A sortase from the bacterium Thermoflexus is the target here, and the binder is a 64-residue minibinder. The target chain shown may be only one domain of the protein. Sortases are best known as enzymes that attach proteins to the bacterial cell surface.

Target sequence: MRPEPAPTRSPSSGAVADPPIRLIIPDIGLEAPVVPARLTTMTEGSQVFITWEPPHGFAAGWLPTSAAPGQGGNVVLIGHHNIEGKVFRALHRLRPGQRIRVETSRQAYAYQVEGIHILPEKGQPPEVRQRNLGWILPTPEERLTLVTCWPPENNTHRLIVVARPAP

Starting binder: QNFGFGRIYFPNFEEAFEFLKKFFSEETTEKIIKLIKKLENEKLSKKEEEEVKDQITELEVAGR

Predicted structure:
């Protein structure tokens, strides 16, 4: 499937929210379908948590609680680095300025990498893990956030790529 | 591996459900909550659990 330019652009970002369906990152040779990530609620001790599972196979997962492309918020895609189809196996090679394309059924959105962040996660205290969570929460401006585990040997960290709309 | 991503912790289910209401219509959220409670409160086969989880995902996508 090739990218389709939108036939018209809606002036209202919040009224036309289309889920992402395809992710393209030429500089690392990534082209993959995007499907909704599956939400899980579970108990852990006396607490409850909500989390999202990356899809099986070669695909990225969109968090349905995050923004859709073009809505003016944080679009969050998750993926495996070292299991399943390893869709995000090369995410660590991204550098600021490189382009990312996200397609919906209606149009394509271009982003440019702003930064790459590697955050300790496994075994960290709750306040550290709470801070890390902030990366997938809503933002007031359009942003694309890609998240995977790091490094492949032990997955003790989260690797996070932040991208902004490209001019 | 049980590799949950971006875990959001709440002291109880009520607060987790209030979080979900921020993202979905009231009608959709009520349907999702009912299904989550079914997963927690009923003894379901693996097949039944997967069907319920698929229904939740369908509601989330449709009810945005």
């Amino acid at each position: 499937m090739r990218p389709e330019p939108a036939p018209t652009r809606s002036p209202s970002s919040g009224a036309v929210a289309d889920p992402p369906i395809r992710l393209i990152i030429p500089d690392i040779g990534l082209e993959a379908p995007v499907v909704p990530a599956r939400l899980t609620t579970m108990t852990e001790g006396s607490q409850v948590f909500i989390t999202w599972e990356p899809p099986h196979g070669f695909a990225a997962g969109w968090l349905p609680t995050s923004a859709a492309p073009g809505q003016g918020g944080n679009v969050v895609l998750i993926g495996h680095h070292n299991i399943e189809g390893k869709v995000f196996r090369a995410l660590h090679r991204l550098r600021p300025g490189q382009r990312i394309r996200v397609e919906t059924s209606r149009q394509a959105y271009a982003y440019q990498v702003e930064g790459i962040h590697i955050l300790p996660e496994k075994g960290q205290p709750p306040e550290v893990r709470q801070r890390n969570l902030g990366w997938i929460l809503p933002t007031p401006e359009e942003r694309l956030t890609l998240v995977t585990c790091w490094p492949p040997e032990n997955n003790t960290h989260r690797l996070i790529v932040v991208a902004r709309p490209a001019p | 591996q049980n590799f949950g991503f971006g875990r959001i912790y709440f002291p109880n289910f009520e607060e987790a459900f209030e979080f979900l209401k921020k993202f979905f219509s009231e009608e959709t959220t009520e349907k999702i909550i009912k299904l989550i409670k079914k997963l927690e409160n009923e003894k379901l086969s693996k097949k039944e659990e997967e069907e319920v989880k698929d229904q939740i995902t369908e509601l989330e996508v449709a009810g945005r």

Everything below, structures and binding outcomes alike, is computed; nothing has been measured.

In the starting model, the binder's first stretch does much of the contacting. I8 and F10 pair backbone to backbone with the target's I50 and V48, extending a target strand. Just before them, F5 bonds through its backbone to T51 and W52, and its ring sits against I78, V147, T148 and C149. R7 and Y9 both reach the target's E44. The first helix lays F13, A16, L20 and F23 over T43, V48, I50 and T65. The second helix touches T41 through I36. The third runs past P36, R38, L39 and P64, with E50 and D54 forming salt bridges to R38. At the tail, R64 covers W62.

Each round tries one or two mutations on the working design, which changes only when a variant is predicted to bind better.

**Round 1: F5M and F23W**

F5, in the first loop, has the two backbone bonds and the ring contacts described above. F23, late in helix 1, rests on the target's T65. F5M swaps an aromatic ring for a flexible chain, and F23W enlarges one.

Flagging F5M with F23W: probably looser than the working design, which stays as it was. The whole binder shifts in the model. M5 now touches N132, L133 and V147 and has lost its backbone bonds to T51 and W52, while W23 reaches L137 and P138 as well as T65. The lost bonds may explain the result, but the two mutations can't be separated.

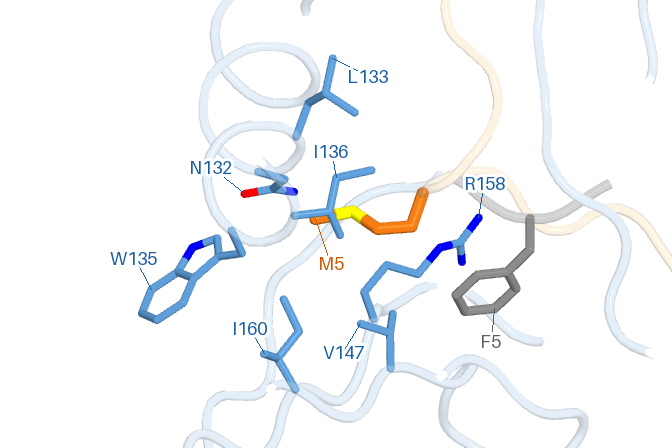
Close-up of F5M, with the old binder laid onto the new pose: old side chain gray, new one orange, and target residues including N132, L133 and V147 blue. Throughout, dashed lines are the polar contacts of just the one model drawn; the discussion ignores those that don't recur across predictions.

**Round 2: K53L**

K53 is on helix 3, lying along the target's R38. Both are positively charged, and leucine removes the binder's half of that pairing.

With K53L applied, binding to the target is presumably maintained, and the working design is kept. L53 still lies against R38. Removing a like charge might have been expected to help, but any benefit is too small to show in the prediction.

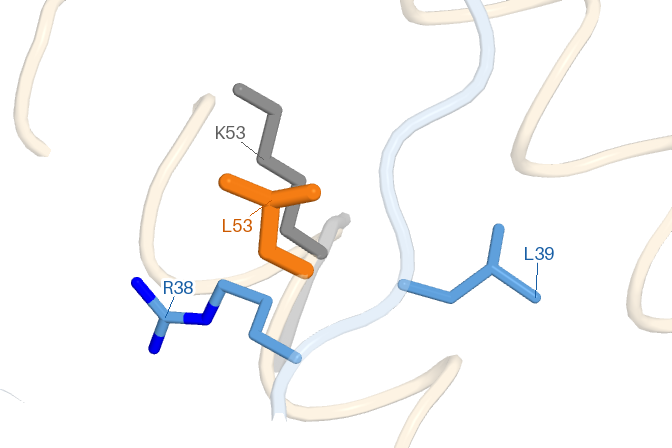
Close-up of K53L beside the target's R38 and L39.

**Round 3: E60F**

E60 sits further along helix 3, against the target's L39 and P64. Phenylalanine trades its acid for a bulky, greasy ring.

The E60F variant's grip on the target is predicted to be looser than before, so E60 stays. The model doesn't place F60 with any confidence, so there are no new contacts to read. One plausible reason is that a ring can't replace the polar end of glutamate here.

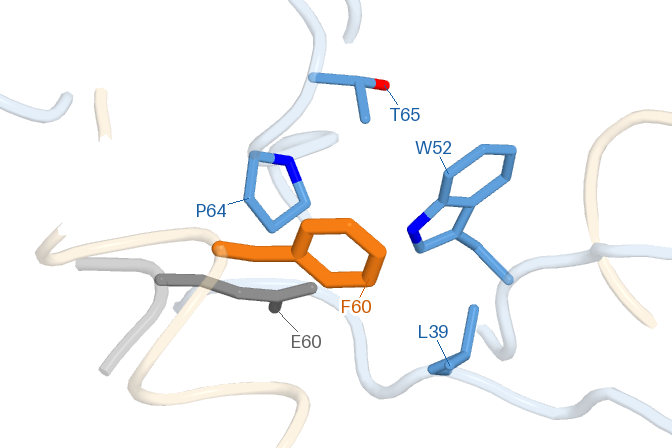
Close-up of E60F, with the target's L39, W52, P64 and T65.

**Round 4: F3W and F10V**

F3, near the start of the chain, touches the target's C149. F10 pairs through its backbone with V48 and lays its ring on I50. One mutation enlarges an aromatic, and the other trims one to a small branched side chain.

Flagging F3W with F10V: probably indistinguishable from the working design, which carries on unchanged. W3 spreads over P54, I78, H80 and C149. V10 keeps the backbone pairing and touches V48, F49 and I50. Elsewhere, Y9 loses its hydrogen bond to E44 and L20 its contact with I50, which may offset the gains.

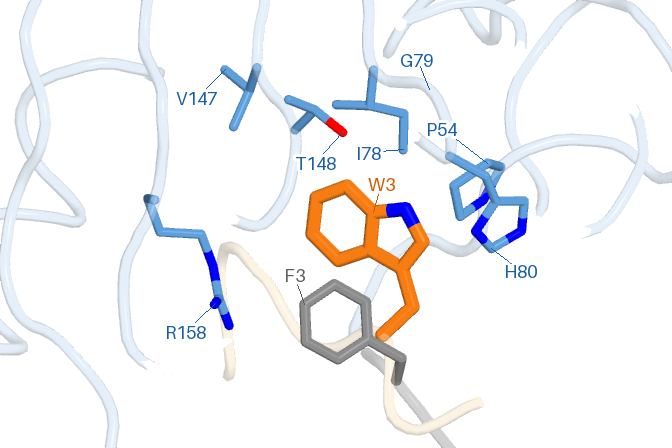
Close-up of F3W among target residues including P54, I78, H80 and T148.

**Round 5: Y9L and F13S**

Y9, on the binder's strand, hydrogen-bonds to the target's E44 and lies against E44, Q47 and F49. F13, at the start of helix 1, covers T43 and V48. Leucine has no hydroxyl, and serine is far smaller than phenylalanine.

With Y9L and F13S applied, binding to the target is presumably reduced, and neither is carried forward. Neither new side chain has a placement worth trusting. Leucine can't make tyrosine's hydrogen bond and serine covers much less surface, so both may contribute, in unknown shares.

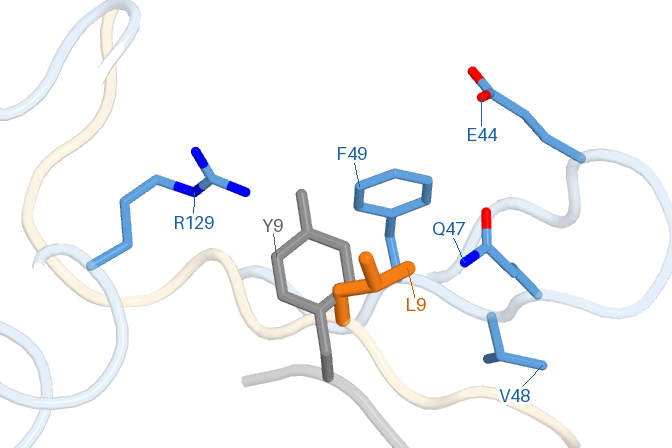
Close-up of Y9L near the target's E44, Q47, V48, F49 and R129.

**Round 6: K53Y and E60R**

Both positions are on helix 3: K53 against the target's R38, E60 against L39 and P64. The first mutation replaces a positive charge with an aromatic, and the second turns a negative charge positive.

The grip of the K53Y and E60R variant is predicted to be looser than before, so the working design stands. The model isn't sure where either side chain goes. Arginine at 60 adds positive charge to a face that already lies near the target's R38, which is a reasonable suspect, though K53Y might share the blame.

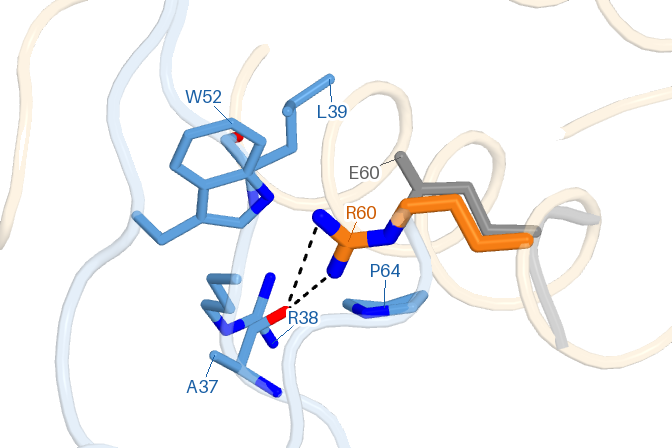
Close-up of E60R with the target's A37, R38, L39, W52 and P64.

**Round 7: R7E**

R7, in the first loop, forms a salt bridge with the target's E44 and rests on F49. Glutamate reverses its charge.

Flagging R7E: probably indistinguishable from the working design, and R7 stays. E7 still touches F49, but the salt bridge is gone, as is Y9's hydrogen bond to E44. Placing a negative charge near E44 should hurt on charge alone. The flat result suggests the original salt bridge adds little to predicted binding, perhaps because it is exposed to water.

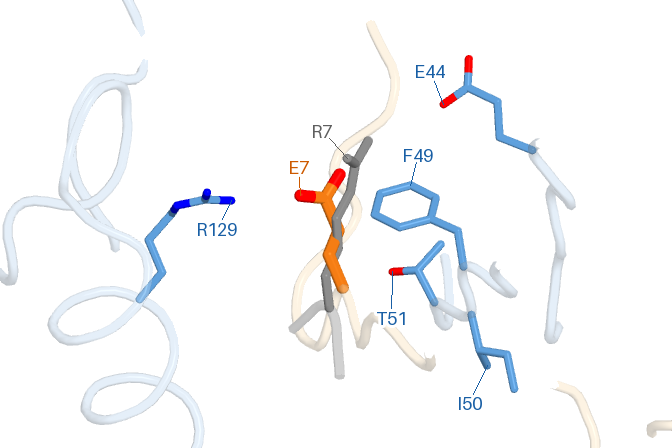
Close-up of R7E with the target's E44, F49, I50, T51 and R129.

**Round 8: I8M and F23L**

I8 pairs through its backbone with the target's I50, while its side chain meets W52 and L133. F23 rests on T65. Both replacements are greasy but more flexible or less bulky.

With I8M and F23L applied, binding to the target is presumably reduced, and both are dropped. M8 keeps every contact I8 had, and L23 even adds P138. The contacts at these two positions therefore don't explain the loss. Some disappear elsewhere, including L20 with I50 and V61 with P36.

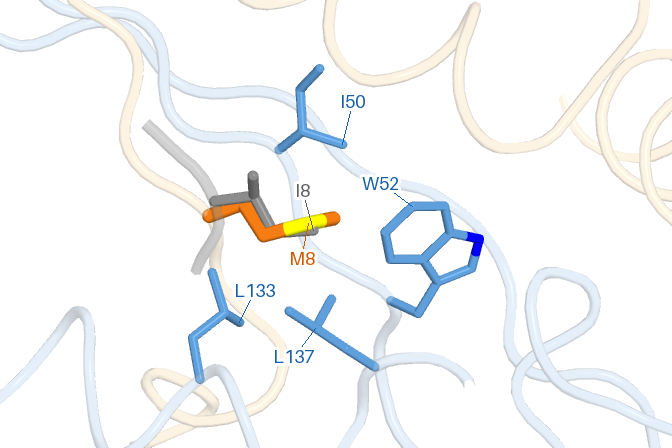
Close-up of I8M with the target's I50, W52, L133 and L137.

**Round 9: R64H**

R64 is the binder's last residue. It lies on the target's W62, and its side chain hydrogen-bonds to the backbone of P64 and S66 and to Q71. Histidine is shorter but can still hydrogen-bond.

The R64H variant's grip on the target is predicted to be no tighter or looser than before, and R64 is retained. H64 keeps the bonds to the backbone of P64 and S66, touches A17, W62, P64 and S66, and gives up Q71. Keeping those backbone bonds probably helps it break even.

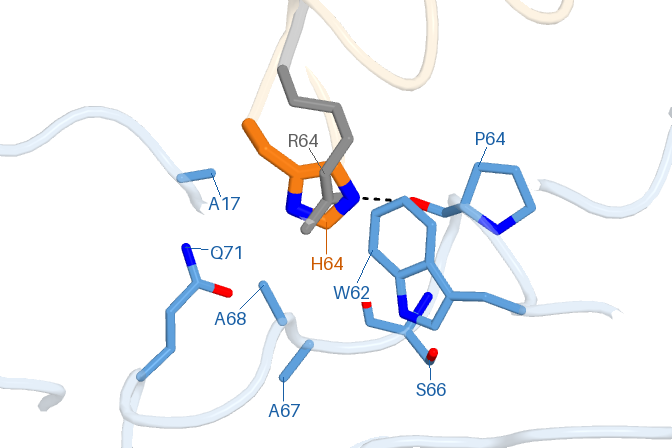
Close-up of R64H with target residues including A17, W62, P64, S66 and Q71.

**Round 10: I8Y and A16S**

I8 has its backbone pairing with the target's I50 and its contacts with W52 and L133. A16, on helix 1, touches I50. Tyrosine is much larger than isoleucine, while serine adds only a hydroxyl to alanine.

Flagging I8Y with A16S: probably indistinguishable from the working design, which is unchanged. Y8 keeps the pairing and both contacts and adds I136, and S16 still touches I50. The tyrosine's extra contact brings no visible gain, although a small effect from either mutation could be hiding the other's.

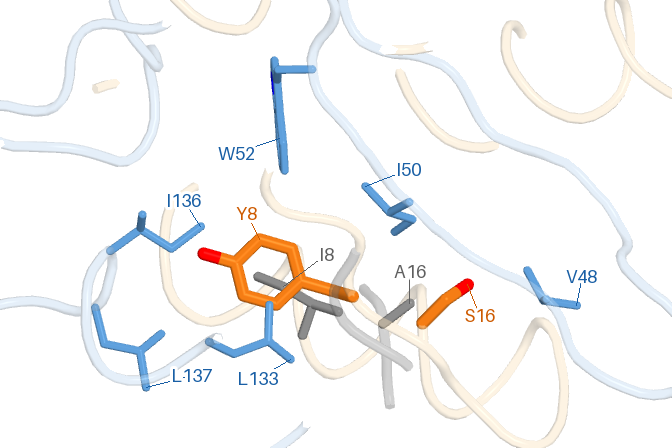
Close-up of I8Y and A16S with target residues including V48, I50, W52, L133 and I136.

**Round 11: F23Y and D54N**

F23 rests on the target's T65. D54, on helix 3, forms a salt bridge with R38. The first mutation adds a hydroxyl to the ring, and the second removes a negative charge.

With F23Y and D54N applied, binding to the target is presumably reduced, so both original residues remain. Y23 gains P138 beside T65. N54 still hydrogen-bonds to R38, but without a charge to oppose the arginine's. That may account for some of the loss, though F23Y can't be cleared.

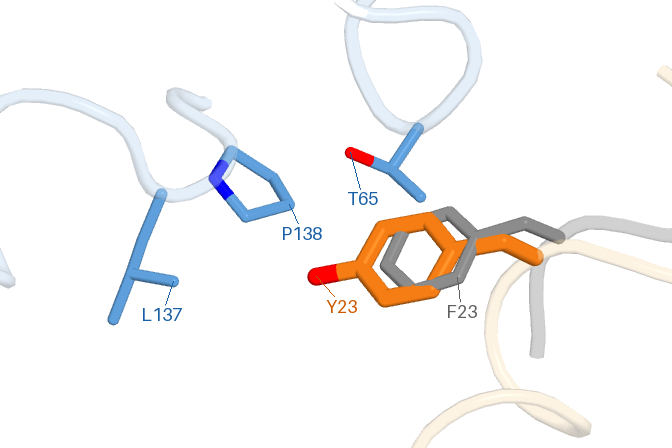
Close-up of F23Y with the target's T65, L137 and P138.

**Round 12: I36N**

I36, on helix 2, has a single target contact, T41. Asparagine is about as large but polar.

The I36N variant's grip on the target is predicted to be much tighter than before, and it becomes the working design. N36's side chain hydrogen-bonds to the backbone of L39 and T41 and touches T40 and T41. The likely reason is polarity: isoleucine couldn't make those bonds. The gain comes even though E50 and D54 lose their salt bridges to R38.

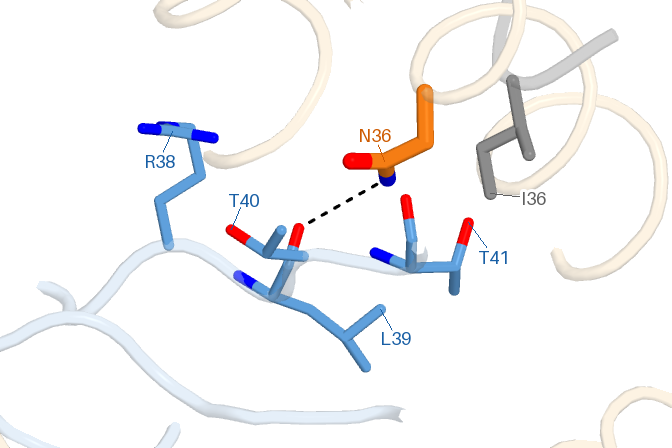
Close-up of I36N with the target's R38, L39, T40 and T41.

**Round 13: N12L and F24N**

These go onto the I36N design. N12, in the loop before helix 1, only grazes the target's V48. F24, just after that helix, covers T65. One mutation makes a polar residue greasy, and the other does the reverse.

Flagging N12L with F24N: probably far looser than the working design, which stays put. Neither new side chain is placed reliably. Asparagine offers much less greasy surface than phenylalanine, so losing the F24 ring is a fair suspect, but N12L was never tested apart from it.

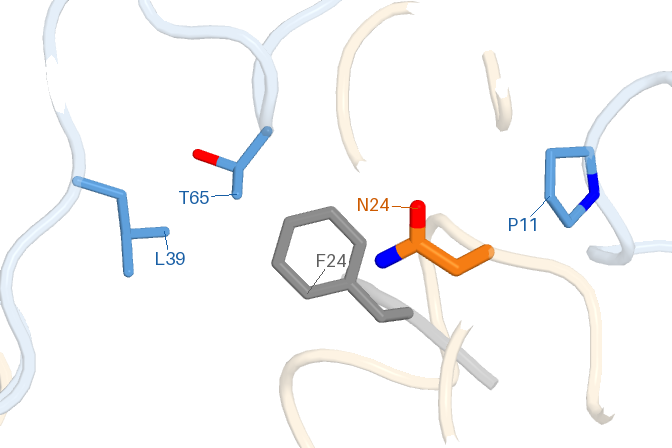
Close-up of F24N with the target's P11, L39 and T65.

**Round 14: I8P**

In the working design, I8 keeps its backbone pairing with the target's I50 and touches L133. Proline is a smaller, more rigid side chain.

With I8P applied, binding to the target is presumably reduced, and I8 stays. P8 still pairs with I50 and now touches it too, but it no longer reaches L133. Nearby, G6 loses its backbone bond to T51 and R7 its salt bridge with E44. The smaller side chain's lost reach probably matters.

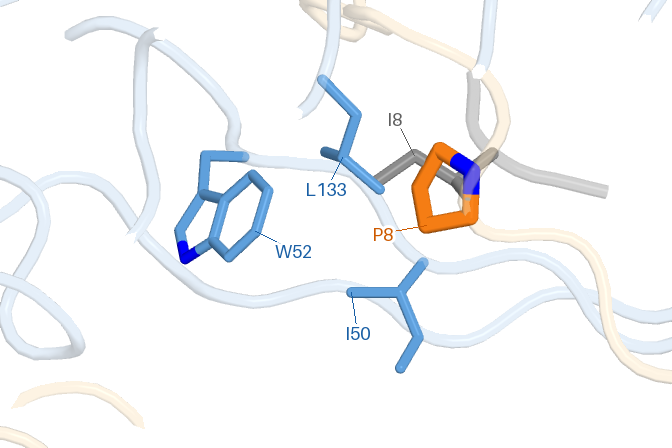
Close-up of I8P with the target's I50, W52 and L133.

**Round 15: F3W**

Here F3W is tried alone on the I36N design, where F3 makes only slight contact with the target's P54 and H80.

The F3W variant's grip on the target is predicted to be no tighter or looser than before, so F3 remains. W3 bonds through its backbone to R158, but its larger ring settles into no clear contact of its own. Added aromatic bulk seems to buy nothing here.

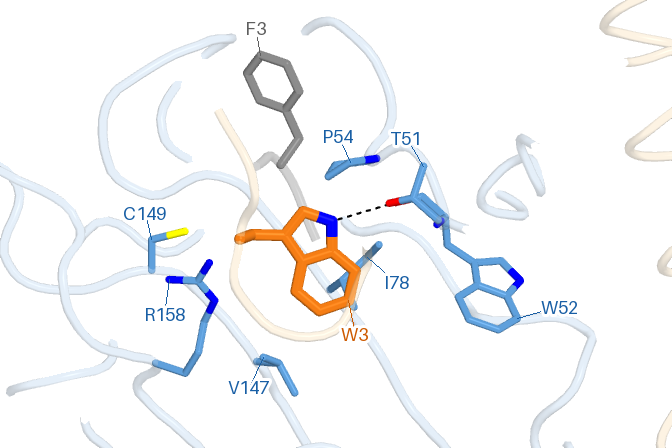
Close-up of F3W, with the old binder laid onto the new pose, and target residues including P54, I78, C149 and R158.

**Round 16: F3N and E60Q**

F3 still has only those slight contacts with P54 and H80. E60 now touches the target's R38, L39 and P64, and its side chain hydrogen-bonds to the backbone of L39. Asparagine makes position 3 small and polar, while glutamine keeps E60's size and drops its charge.

Flagging F3N with E60Q: probably tighter than the working design, so both are carried forward. Q60 keeps all three neighbors and hydrogen-bonds to the backbone of both A37 and L39. N3 sits loosely near E121, R129 and R158. The extra bond from Q60 is a likely contributor, but F3N may deserve part of the credit.

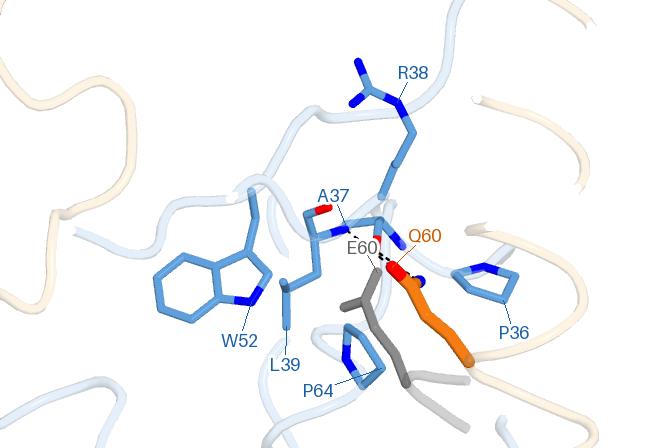
Close-up of E60Q with the target's P36, A37, R38, L39, W52 and P64.

**Round 17: G4Q and E40N**

G4, in the first loop, bonds through its backbone to the target's R158. E40, on helix 2, touches M42 and T43, and its side chain hydrogen-bonds to T43 and to that residue's backbone. Glutamine gives position 4 a long side chain, and asparagine shortens and neutralizes position 40.

With G4Q and E40N applied, binding to the target is presumably much reduced, and both are left out. Q4 keeps the bond to R158 and touches T51. N40 still bonds to T43 and to the backbone of T41 and T43. On those contacts alone, so large a loss is unexplained. N36 does lose its bond to the backbone of L39.

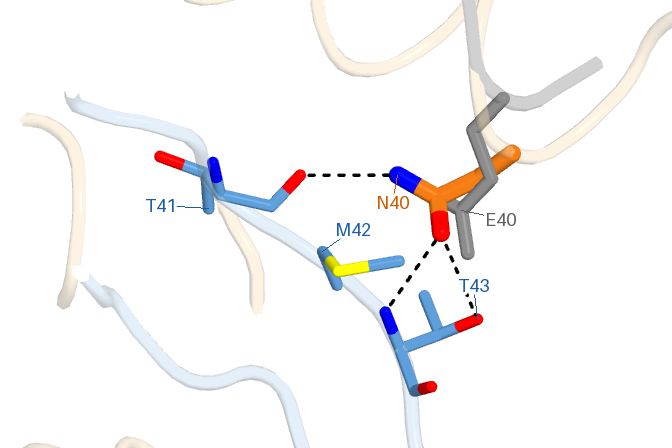
Close-up of E40N with the target's T41, M42 and T43.

**Round 18: I8F and F13E**

I8 pairs with the target's I50 and touches W52, L133 and L137. F13 covers T43 and V48. The first mutation brings in a larger ring, and the second puts a negative charge where a ring was.

The I8F and F13E variant's grip on the target is predicted to be far looser than before, and the working design holds. F8 keeps the pairing and touches W52, L133 and I136, while E13 is left with V48 alone. A charged side chain against a valine is poor chemistry, so F13E is the likelier culprit, though this pair doesn't prove it.

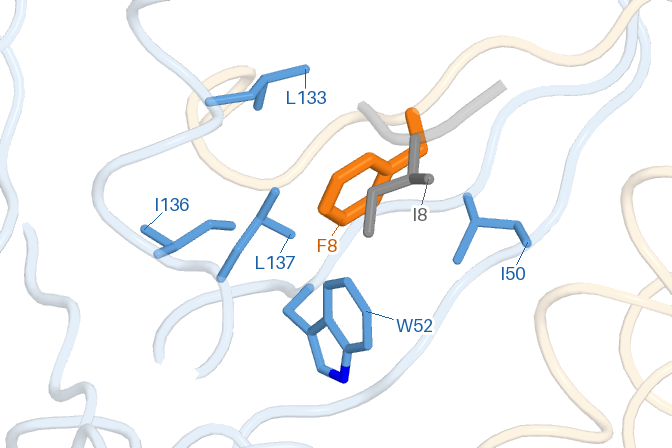
Close-up of I8F with the target's I50, W52, L133, I136 and L137.

**Round 19: G4N and F19W**

G4 has its backbone bond to the target's R158. F19, on helix 1, lies against I50 and T65. Asparagine adds a small polar side chain, and tryptophan a larger aromatic one.

Flagging G4N with F19W: probably tighter than the working design, and both are kept. N4 holds the same backbone bond, and W19 touches the same two residues. The only new contact is N3 with H80. A larger aromatic may cover I50 and T65 better, but the contacts don't settle it, and the credit is shared.

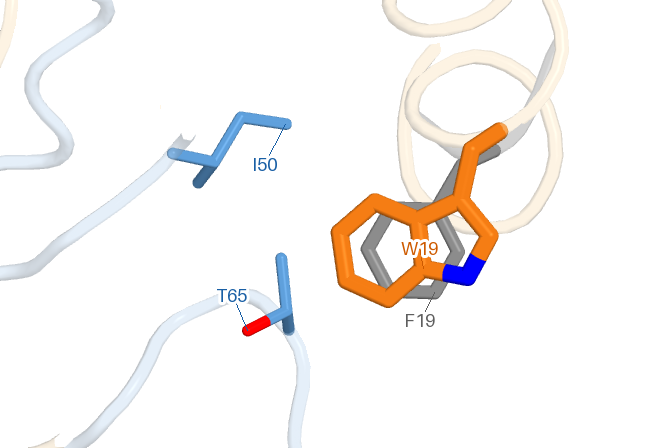
Close-up of F19W with the target's I50 and T65.

**Where the design ends up**

The best design is the one from the last round. It carries F3N, G4N, F19W, I36N and E60Q, and is predicted to bind much more tightly than the start. In its model, N3 hydrogen-bonds to the target's N155 and touches H80 and C149.

Final binder: QNNNFGRIYFPNFEEAFEWLKKFFSEETTEKIIKLNKKLENEKLSKKEEEEVKDQITELQVAGR

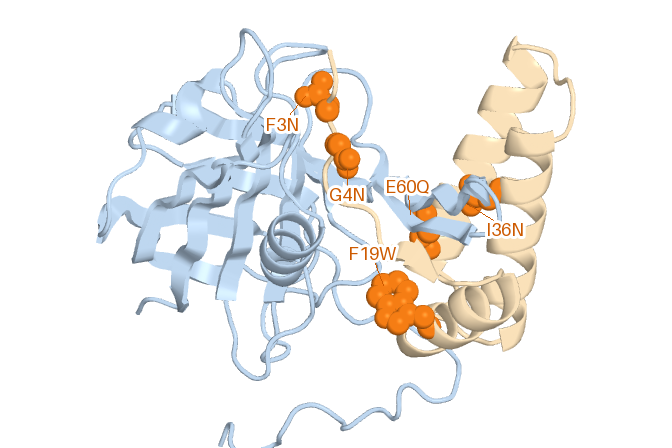
The whole final complex, target pale blue and binder pale orange, with the side chains that differ from the starting design shown as orange spheres.

**What this target wants from a binder**

The predictions favor polar side chains facing the target's stretch from A37 to T43. Position 36 is the clearest case: asparagine, tested alone, bonds to the backbone of L39 and T41 and brings a large predicted gain. At position 60, glutamine looks best, with its improvement shared with F3N. Phenylalanine there is predicted to be worse, and arginine also lost, alongside K53Y. Keep glutamate at 40, since asparagine came with a large loss, though G4Q was present too.

Along the target's strand from V48 to W52, keep the backbone pairing and an isoleucine at position 8. Proline alone is predicted to weaken binding, methionine and phenylalanine lost in company, and tyrosine with A16S only broke even. Keep phenylalanine at 13 over T43 and V48, since serine and glutamate both came with losses.

Around T65, aromatic residues look right. Phenylalanine at 23 outlasted tryptophan, leucine and tyrosine, always in paired tests, and F24N was part of a large loss. Tryptophan at 19 arrived with a gain shared with G4N. Near the target's H80 and R158, small polar residues at 3 and 4 suit the model, again on shared evidence, while a bigger ring at 3 adds nothing.

Some positions are forgiving: K53L, R7E and R64H, each tested alone, leave predicted binding about level. So don't count on the salt bridge to E44, and don't judge a mutation by its number of contacts. Above all, avoid greasy bulk where the target offers backbone to bond with, and avoid charge where it offers a greasy surface.